# Side-chain substitutions in a minibinder against a *Mytilus* fucolectin-domain protein

The target is the fucolectin tachylectin-4 pentraxin-1 domain-containing protein of *Mytilus*, possibly one domain of it.

Target sequence: MLFVLLIHATVLLTITAQKNLTPRGQASQTGTLRVNSNAISAIQPPISNTFQNGDNIYCTHTTGYYVPNPKPAWWMFEFCFESAYITDIQIYYREGQAERMDGFKLYVTNTSTIPPDGYLCYEDGPGLPSITQTIPCNQLGKYVIYYDDKGSFHVNRDIGPIVELCYVAINGPLWASECSFVLSK

Starting binder sequence: MSLAEWKKGLEAFAKEDDGPITDEDEEALIKQFRQEFKEAEPGASSEEAKEIEEFFKKMLQKLRERHQ

Predicted complex (target, then binder):
């Protein structure tokens, strides 16, 4: 009885201590179409599905130009520390471009390898994906990778995959870990 | 792969509705493409590399003109 009560209390405490962890790392991606649509755009405000308003660009955009052997498109977040426990990942994809999400995979990994080598949180199924999703993924890892090797189908186009993330939240318990300056070995 | 196959893919890219690109964007894209072609076609001649790069620049110009 007491042991079961202690386990329940511990689980409840960890559930209530969740926060977006993206301030604790850096992002990268497969090429960048426009200078202001680099990978960091997905971890900066605003929280929206809007690509551009005037001169302001709010989303990532991978290059998308064709190569004869279509190159996968990806976006990657790396924590500044060894790993974090993740509970869910929220994605906000560019409005009007849901076909470009077709066949995407979301991973939590311990290495930066492409194709991703780690835990598959989500694989997009048949049908048009939602541009805004909250994906449960209870996993310890160092990297979060949005990966698409399928490409998109737009009228009169035969091109490789494109990734356009407007906002990504990576939620989990924030332990007392801080980003620190550690020299690579 | 042949340059004709590369050009077909770049023509498809030029039809994308991805918004306007700037001179700064274009410069970065050309540099990036040059490296990617070199990695994908290590056996290509310098003449072939020049030809496909000039074709890429032409396709970027088409993309920019659609958004002017």
């Amino acid at each position: 009885m007491l042991f079961v009560l202690l386990i329940h209390a511990t689980v409840l405490l960890t559930i209530t201590a969740q926060k977006n962890l993206t301030p604790r790392g850096q992002a990268s991606q497969t090429g960048t179409l426009r200078v202001n649509s680099n990978a960091i755009s997905a971890i900066q405000p605003p929280i929206s599905n809007t690509f551009q308003n005037g001169d302001n660009i709010y989303c990532t955009h991978t290059t998308g130009y064709y190569v004869p052997n279509p190159k996968p498109a990806w976006w990657m977040f790396e924590f500044c520390f060894e790993s974090a426990y993740i509970t869910d990942i929220q994605i906000y994809y560019r409005e009007g471009q849901a076909e470009r999400m077709d066949g995407f995979k979301l991973y939590v990994t311990n290495t930066s390898t492409i194709p991703p080598d780690g835990y598959l949180c989500y694989e997009d199924g048949p049908g048009l994906p939602s541009i805004t999703q909250t994906i449960p993924c209870n996993q310890l890892g160092k990297y979060v990778i949005y990966y698409d090797d399928k490409g998109s189908f737009h009228v009169n186009r035969d091109i490789g995959p494109i990734v356009e993330l407007c906002y990504v939240a990576i939620n989990g318990p924030l332990w007392a870990s801080e980003c620190s300056f550690v020299l690579s070995k | 792969m042949s340059l004709a196959e590369w050009k077909k893919g770049l023509e498809a890219f030029a039809k994308e509705d991805d918004g306007p690109i700037t001179d700064e964007d274009e410069e970065a894209l050309i540099k990036q493409f040059r490296q990617e072609f070199k990695e994908a076609e290590p056996g290509a001649s310098s003449e072939e590399a020049k030809e496909i790069e000039e074709f890429f620049k032409k396709m970027l110009q088409k993309l920019r003109e659609r958004h002017q």

All structures and binding outcomes described here are computational predictions, and none has been measured.

## The amino terminus and connecting loop

The first variant is Met1Asp/Ile21Leu. In the starting binder, Met1 rests on target Pro68, and Ile21, in the loop after helix 1, lies against target Arg34. Computed binding goes up, making this the running best. Leu21 keeps its predecessor's contact, while Asp1 has no stable partner. Binder Glu5 now meets target Pro68, and binder Trp6 and Leu10 reach target Tyr66, so helix 1 may sit better, though neither substitution can be credited alone.

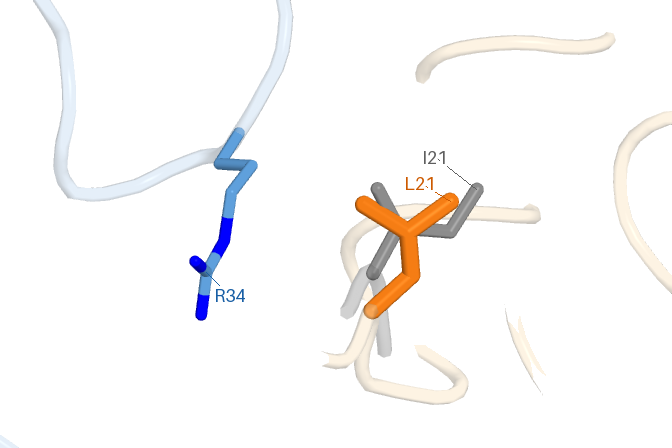
Ile21Leu beside target Arg34, with the old side chain gray, the new one orange and the target blue. Throughout, dashed lines are the polar contacts of just the one model drawn; the description keeps to bonds found in a majority of the models.

Glu36Tyr/Phe56Ile alters residues in helices 2 and 3 that both touch target Tyr66, the glutamate also through a hydrogen bond. Computed binding is essentially unchanged, and the running best stands. Tyr36 lies against target Tyr65 and Lys71, whereas Ile56 makes no lasting contact. Gains and losses in packing may cancel.

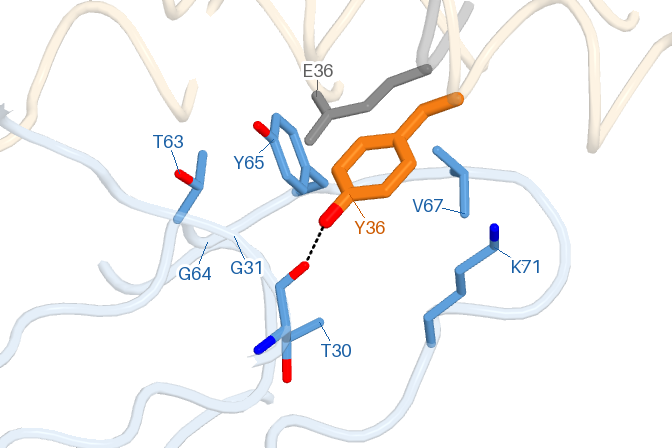
Glu36Tyr with target Tyr65, Val67 and Lys71.

In Glu16Tyr/Asp17Tyr, aromatic rings replace a helix 1 glutamate that forms a salt bridge with target Arg100 and a loop aspartate that grazes target Arg94. Computed binding goes down sharply, and the variant is discarded. It cannot be placed reliably on the target, so its contacts are unknown, but removing two acids near arginines is a plausible cause.

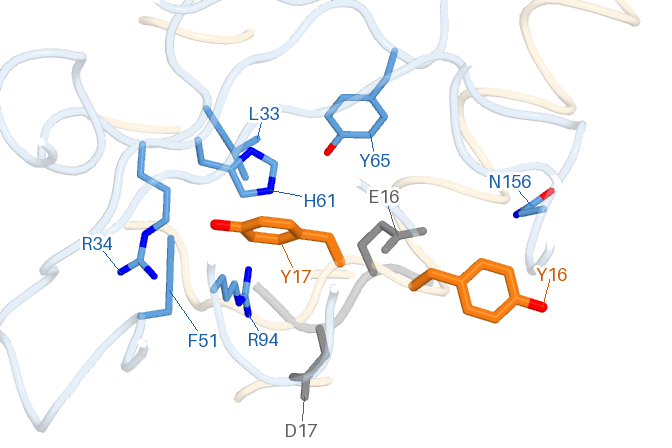
Glu16Tyr/Asp17Tyr overlaid on the earlier design's pose, near target His61, Tyr65 and Arg94.

Asp18Gly/Glu24Val changes two other acids. Binder Asp18 touches target Leu33, hydrogen-bonds to target His61 and pairs with target Arg94, although it lies near the like-charged target Glu164. Binder Glu24 contacts target Val35. Computed binding goes down, and neither substitution is kept. Gly18 offers only a backbone hydrogen bond to target Arg34, and Val24 scarcely reaches target Val35, so either loss could contribute.

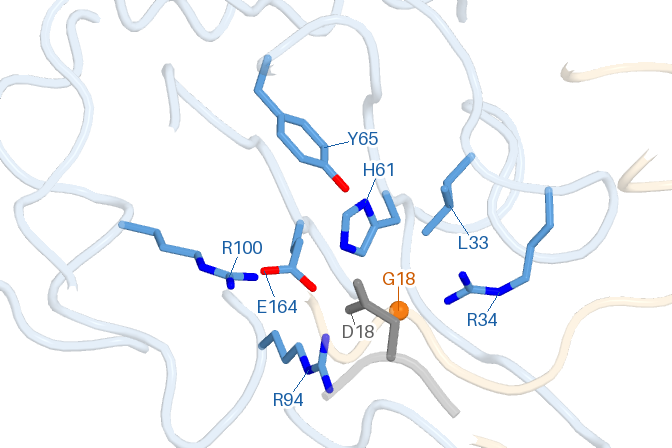
Asp18Gly among target Leu33, Arg34, His61 and Arg94.

## Helix 2 and the target's tyrosine loop

Asp17Val/Ala28Met/Glu36Asp replaces the aspartate grazing target Arg94, a helix 2 alanine with no regular partner, and the glutamate bonded to target Tyr66. With these, computed binding goes up, and all three are carried forward. Met28 spreads across target Thr32, Arg34 and Val35. Asp36 hydrogen-bonds to target Tyr65 and forms a salt bridge with target Lys71, while Val17 brushes target Leu33 and Arg34. The flexible methionine probably covers surface that alanine cannot reach, though the new charge pair may matter as well.

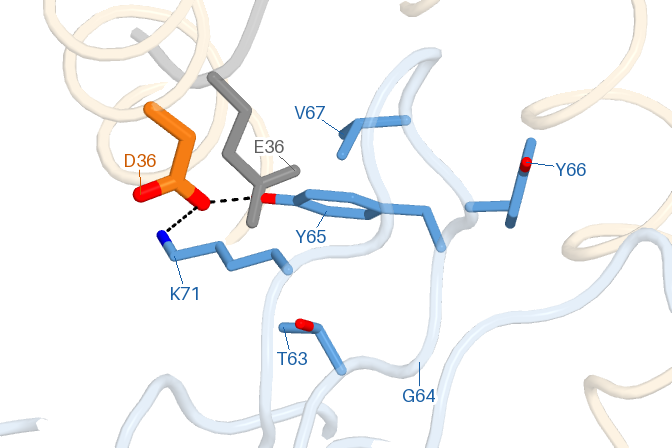
Glu36Asp beside target Tyr65, Tyr66 and Lys71.

In the running best, Glu16 contacts target Arg100 and Ile159, Gly19 skims target Arg34, and Met28 covers its new patch. Glu16Ile/Gly19Asn/Met28Tyr changes all three, and computed binding goes down steeply, so they are left as they were. Ile16 retains target Ile159 but cannot form the salt bridge, and Tyr28 keeps only target Thr32. These losses apparently outweigh new contacts between binder Asn19 and target Phe51, and between binder Asp25 and the charge of target Arg34.

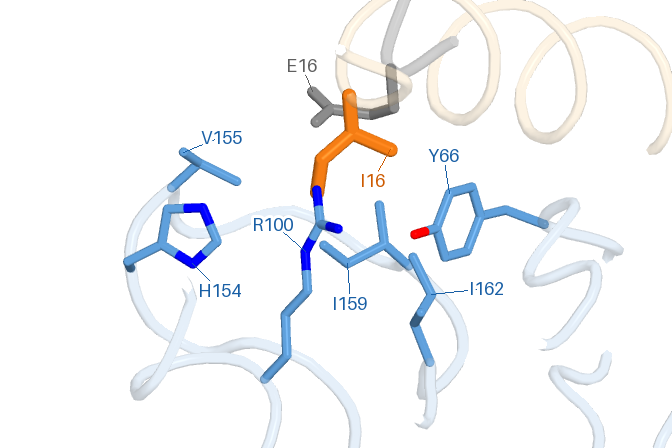
Glu16Ile with target Arg100, Ile159 and Ile162.

Leu10Ile/Phe56Tyr modifies two binder residues that lean on target Tyr65. Computed binding goes down, and the pair is dropped. Tyr56 hydrogen-bonds to target Tyr66, which Ile10 hardly reaches. Binder Phe13 and Phe33 also leave target Tyr65, and binder Trp6 leaves target Val67, suggesting that the added polar bond does not repay the disturbed packing.

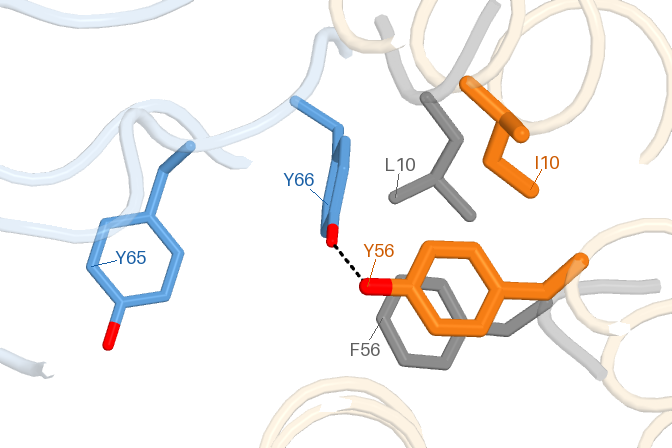
Leu10Ile/Phe56Tyr against target Tyr65 and Tyr66.

Lys8Val/Gly9Ala/Met28Gln replaces a lysine paired with target Asp158, a glycine lightly touching target Tyr66 and Asp158, and the methionine on target Thr32, Arg34 and Val35. Computed binding goes down by a wide margin, leaving the running best in place. Val8 has no steady contact, and Ala9 meets target Tyr66. Gln28 bonds to the backbone of target Thr32 and touches target Val35, but loses target Arg34. Both the missing salt bridge and the more polar residue at 28 are possible causes.

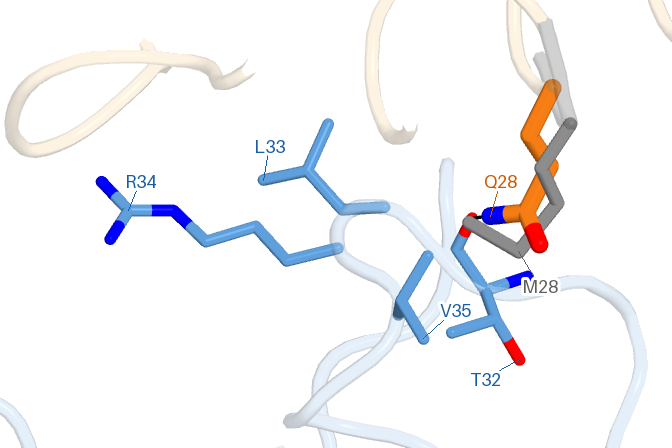
Met28Gln beside target Thr32, Leu33, Arg34 and Val35.

## Helix 1 and its neighbours

Asp1Gln/Leu60Ile involves the amino terminus and a helix 3 position, neither in steady contact with the target. Here computed binding goes up, and the variant becomes the running best. Gln1 settles on target Pro68, while Ile60 stays off the interface. Binder Trp6, Leu10 and Phe13 gain contact with target Tyr66, although binder Lys8 loses its salt bridge. The terminal contact may help, but an indirect effect of Ile60 cannot be excluded.

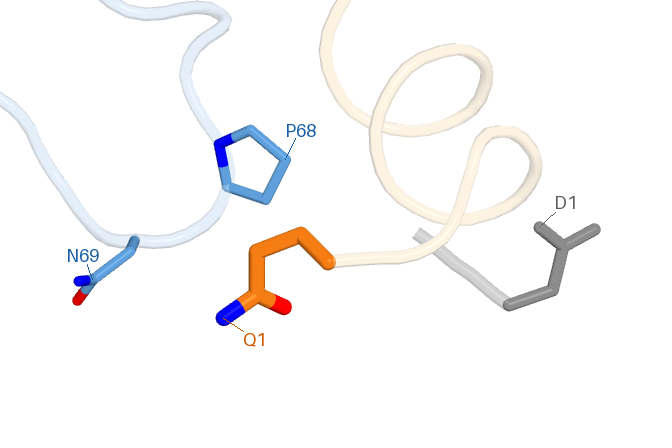
Asp1Gln near target Pro68 and Asn69, with the old binder superposed on the new pose.

Ala12Leu/Leu29Ala enlarges a residue at the edge of target Asp158 and Ile159 and shortens one resting on target Leu33. Computed binding goes down markedly, and neither change is retained. Leu12 makes no closer contact than alanine did, and Ala29 only brushes target Leu33. Lost hydrophobic packing at 29 is a likely cost, although it is not tested separately.

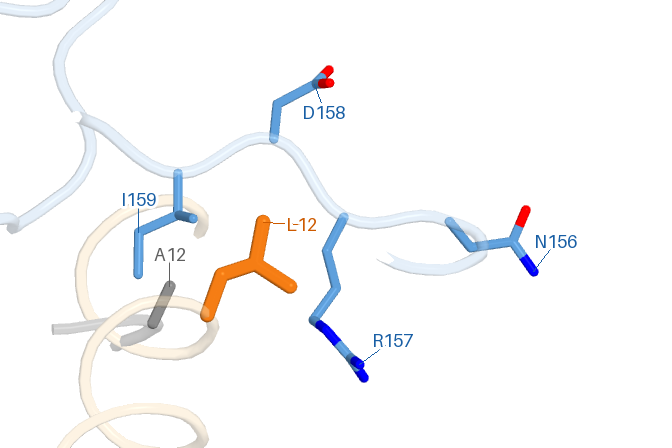
Ala12Leu alongside target Asp158 and Ile159.

Gln1His/Glu16Asp exchanges the glutamine on target Pro68 and the glutamate that touches target Tyr65 and Ile159 while pairing with target Arg100. Computed binding goes down, so the running best holds. His1 touches target Pro68 and Asn69 and bonds to the proline's backbone. Asp16 keeps the salt bridge and target Ile159. These local contacts do not explain the decline, though binder Leu10, Phe13 and Phe33 all lose target Tyr66.

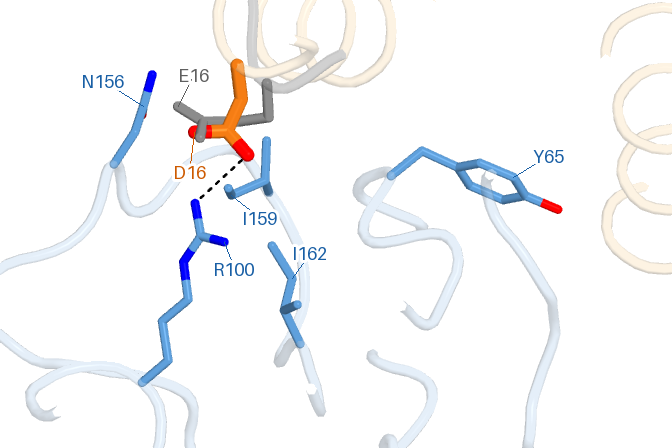
Glu16Asp with target Tyr65, Arg100 and Ile159.

Both binder residues shortened in Gln1Ala/Glu5Asp lie against target Pro68. The change sends computed binding down and is not adopted. Ala1 still touches the proline, but Asp5 nearly loses it, and binder Trp6 and Leu10 come away from target Tyr66. Shorter side chains may support this end of the helix less well.

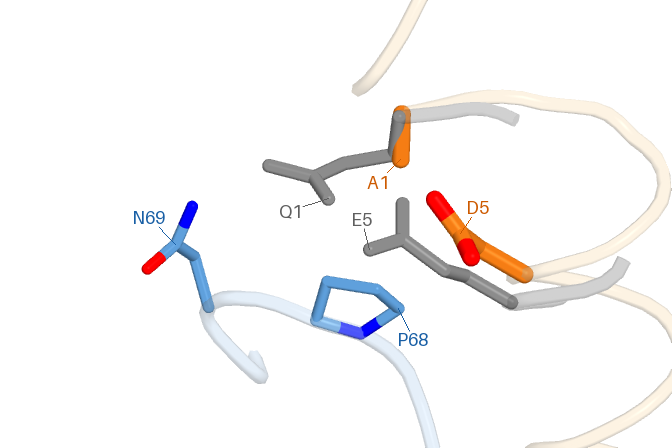
Gln1Ala/Glu5Asp next to target Pro68 and Asn69.

Glu16Tyr/Val17Leu/Asp18Glu replaces the acids paired with target Arg100 and Arg94, together with the intervening valine, which grazes target Leu33 and Tyr65. Computed binding goes down, and the variant is set aside. Leu17 rests on target Leu33, and Glu18 preserves its salt bridge while adding a backbone bond to target Arg34. Tyr16 touches only target Ile159. As with the earlier uncharged residues at 16, the missing partner for target Arg100 is a reasonable suspect.

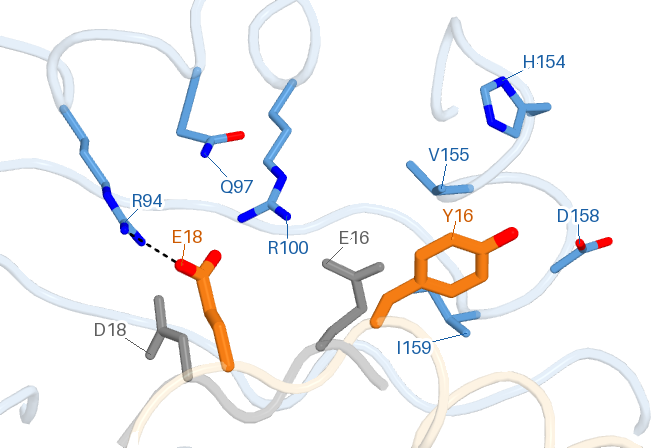
Glu16Tyr/Asp18Glu among target Arg94, Arg100 and Ile159.

## The Thr32–Val35 patch and the target's charged residues

Glu24Leu/Met28Asn alters two helix 2 residues that share target Val35, with the methionine also covering target Thr32 and Arg34. Computed binding goes far down, and both substitutions are rejected. No dependable arrangement of the complex emerges, so contacts cannot explain the result. A short, polar asparagine would, however, be expected to cover less of this patch.

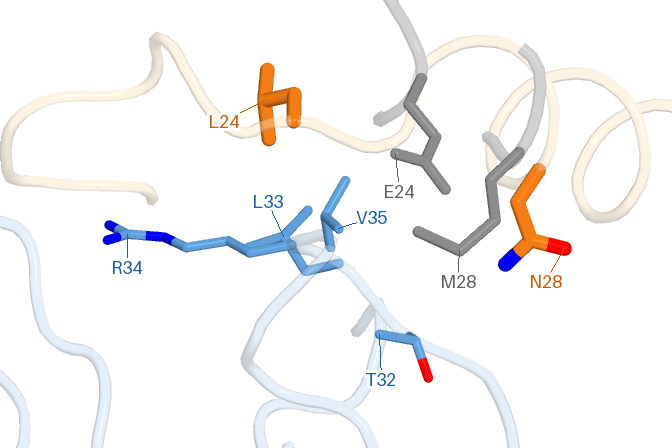
Glu24Leu/Met28Asn with target Thr32, Leu33, Arg34 and Val35.

Met28Leu/Asp36Asn changes the same methionine and the aspartate that hydrogen-bonds to target Tyr66 and pairs with target Lys71. Computed binding goes down heavily, and the running best is retained. Leu28 holds target Thr32 and Val35 but misses target Arg34, as binder Leu21 now does too. Neutral Asn36 loses both polar interactions and only skims target Tyr66. Even conservative substitutions can evidently sacrifice reach or charge, though their shares in this result are unresolved.

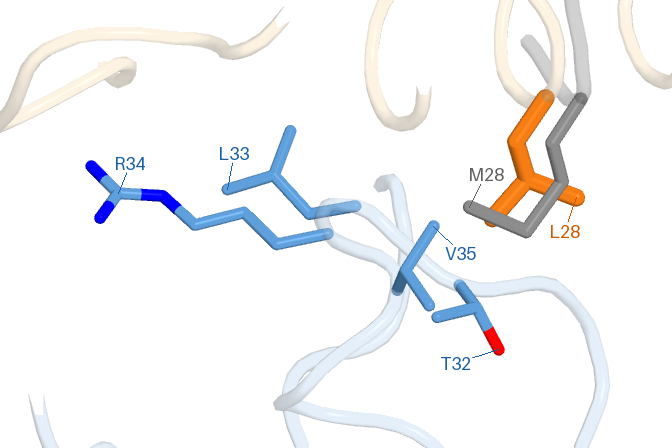
Met28Leu against target Thr32, Arg34 and Val35.

Lys7Arg/Glu16Asp replaces a lysine without a stable target contact and the glutamate on target Tyr65, Arg100 and Ile159. Computed binding goes up, giving a new running best. Asp16 keeps the salt bridge and adds a hydrogen bond to target Tyr65. Arg7 has no steady partner, but binder Lys8 again pairs with target Asp158. These polar gains may explain the rise. Because Glu16Asp also appears in a variant that loses ground, the shorter acid cannot be called beneficial by itself.

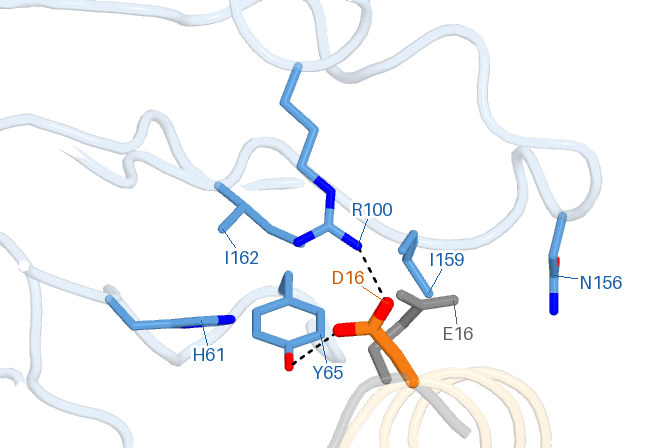
Glu16Asp near target His61, Tyr65 and Arg100.

## The interface as a whole

The Lys7Arg/Glu16Asp variant is the best design overall, with a confidently modelled interface and computed binding far above that of the starting binder. Relative to the start, it carries Met1Gln/Lys7Arg/Glu16Asp/Asp17Val/Ile21Leu/Ala28Met/Glu36Asp/Leu60Ile.

Final binder sequence: QSLAEWRKGLEAFAKDVDGPLTDEDEEMLIKQFRQDFKEAEPGASSEEAKEIEEFFKKMIQKLRERHQ

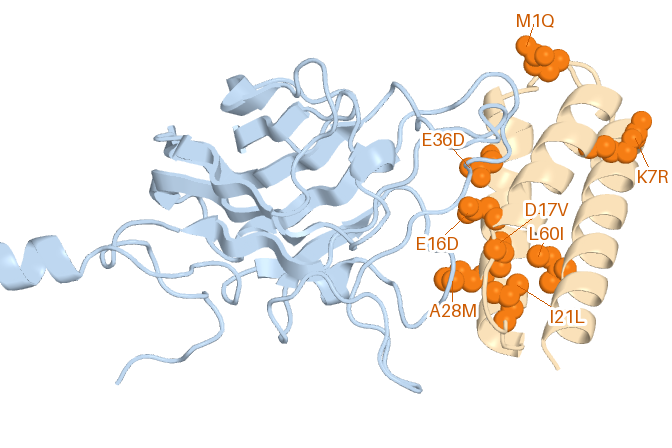
The final complex, with the target pale blue, the binder pale orange and side chains that differ from the start as orange spheres.

The predictions favor a binder that covers two target loops with large, mostly nonpolar side chains. Binder Trp6, Leu10, Phe13 and Phe33 lie along target Tyr65–Pro68, with Gln1 and Glu5 long enough to reach the proline. Binder Leu21, Met28 and Leu29 cover target Thr32–Val35, assisted by binder Glu24, Asp25 and backbone hydrogen bonds from positions 18 and 19. Around this packing, they favor complementary charges: an acid at 16 for target Arg100, aspartate at 36 for target Lys71 and, less consistently, lysine at 8 for target Asp158.

Computed binding is lower in variants that remove the acid at 16 or 18, shrink Leu29, put asparagine at 36, or exchange the long, flexible Met28 for an aromatic, branched or polar residue. These are the main changes to avoid, with the caution that each is seen only in combination with others.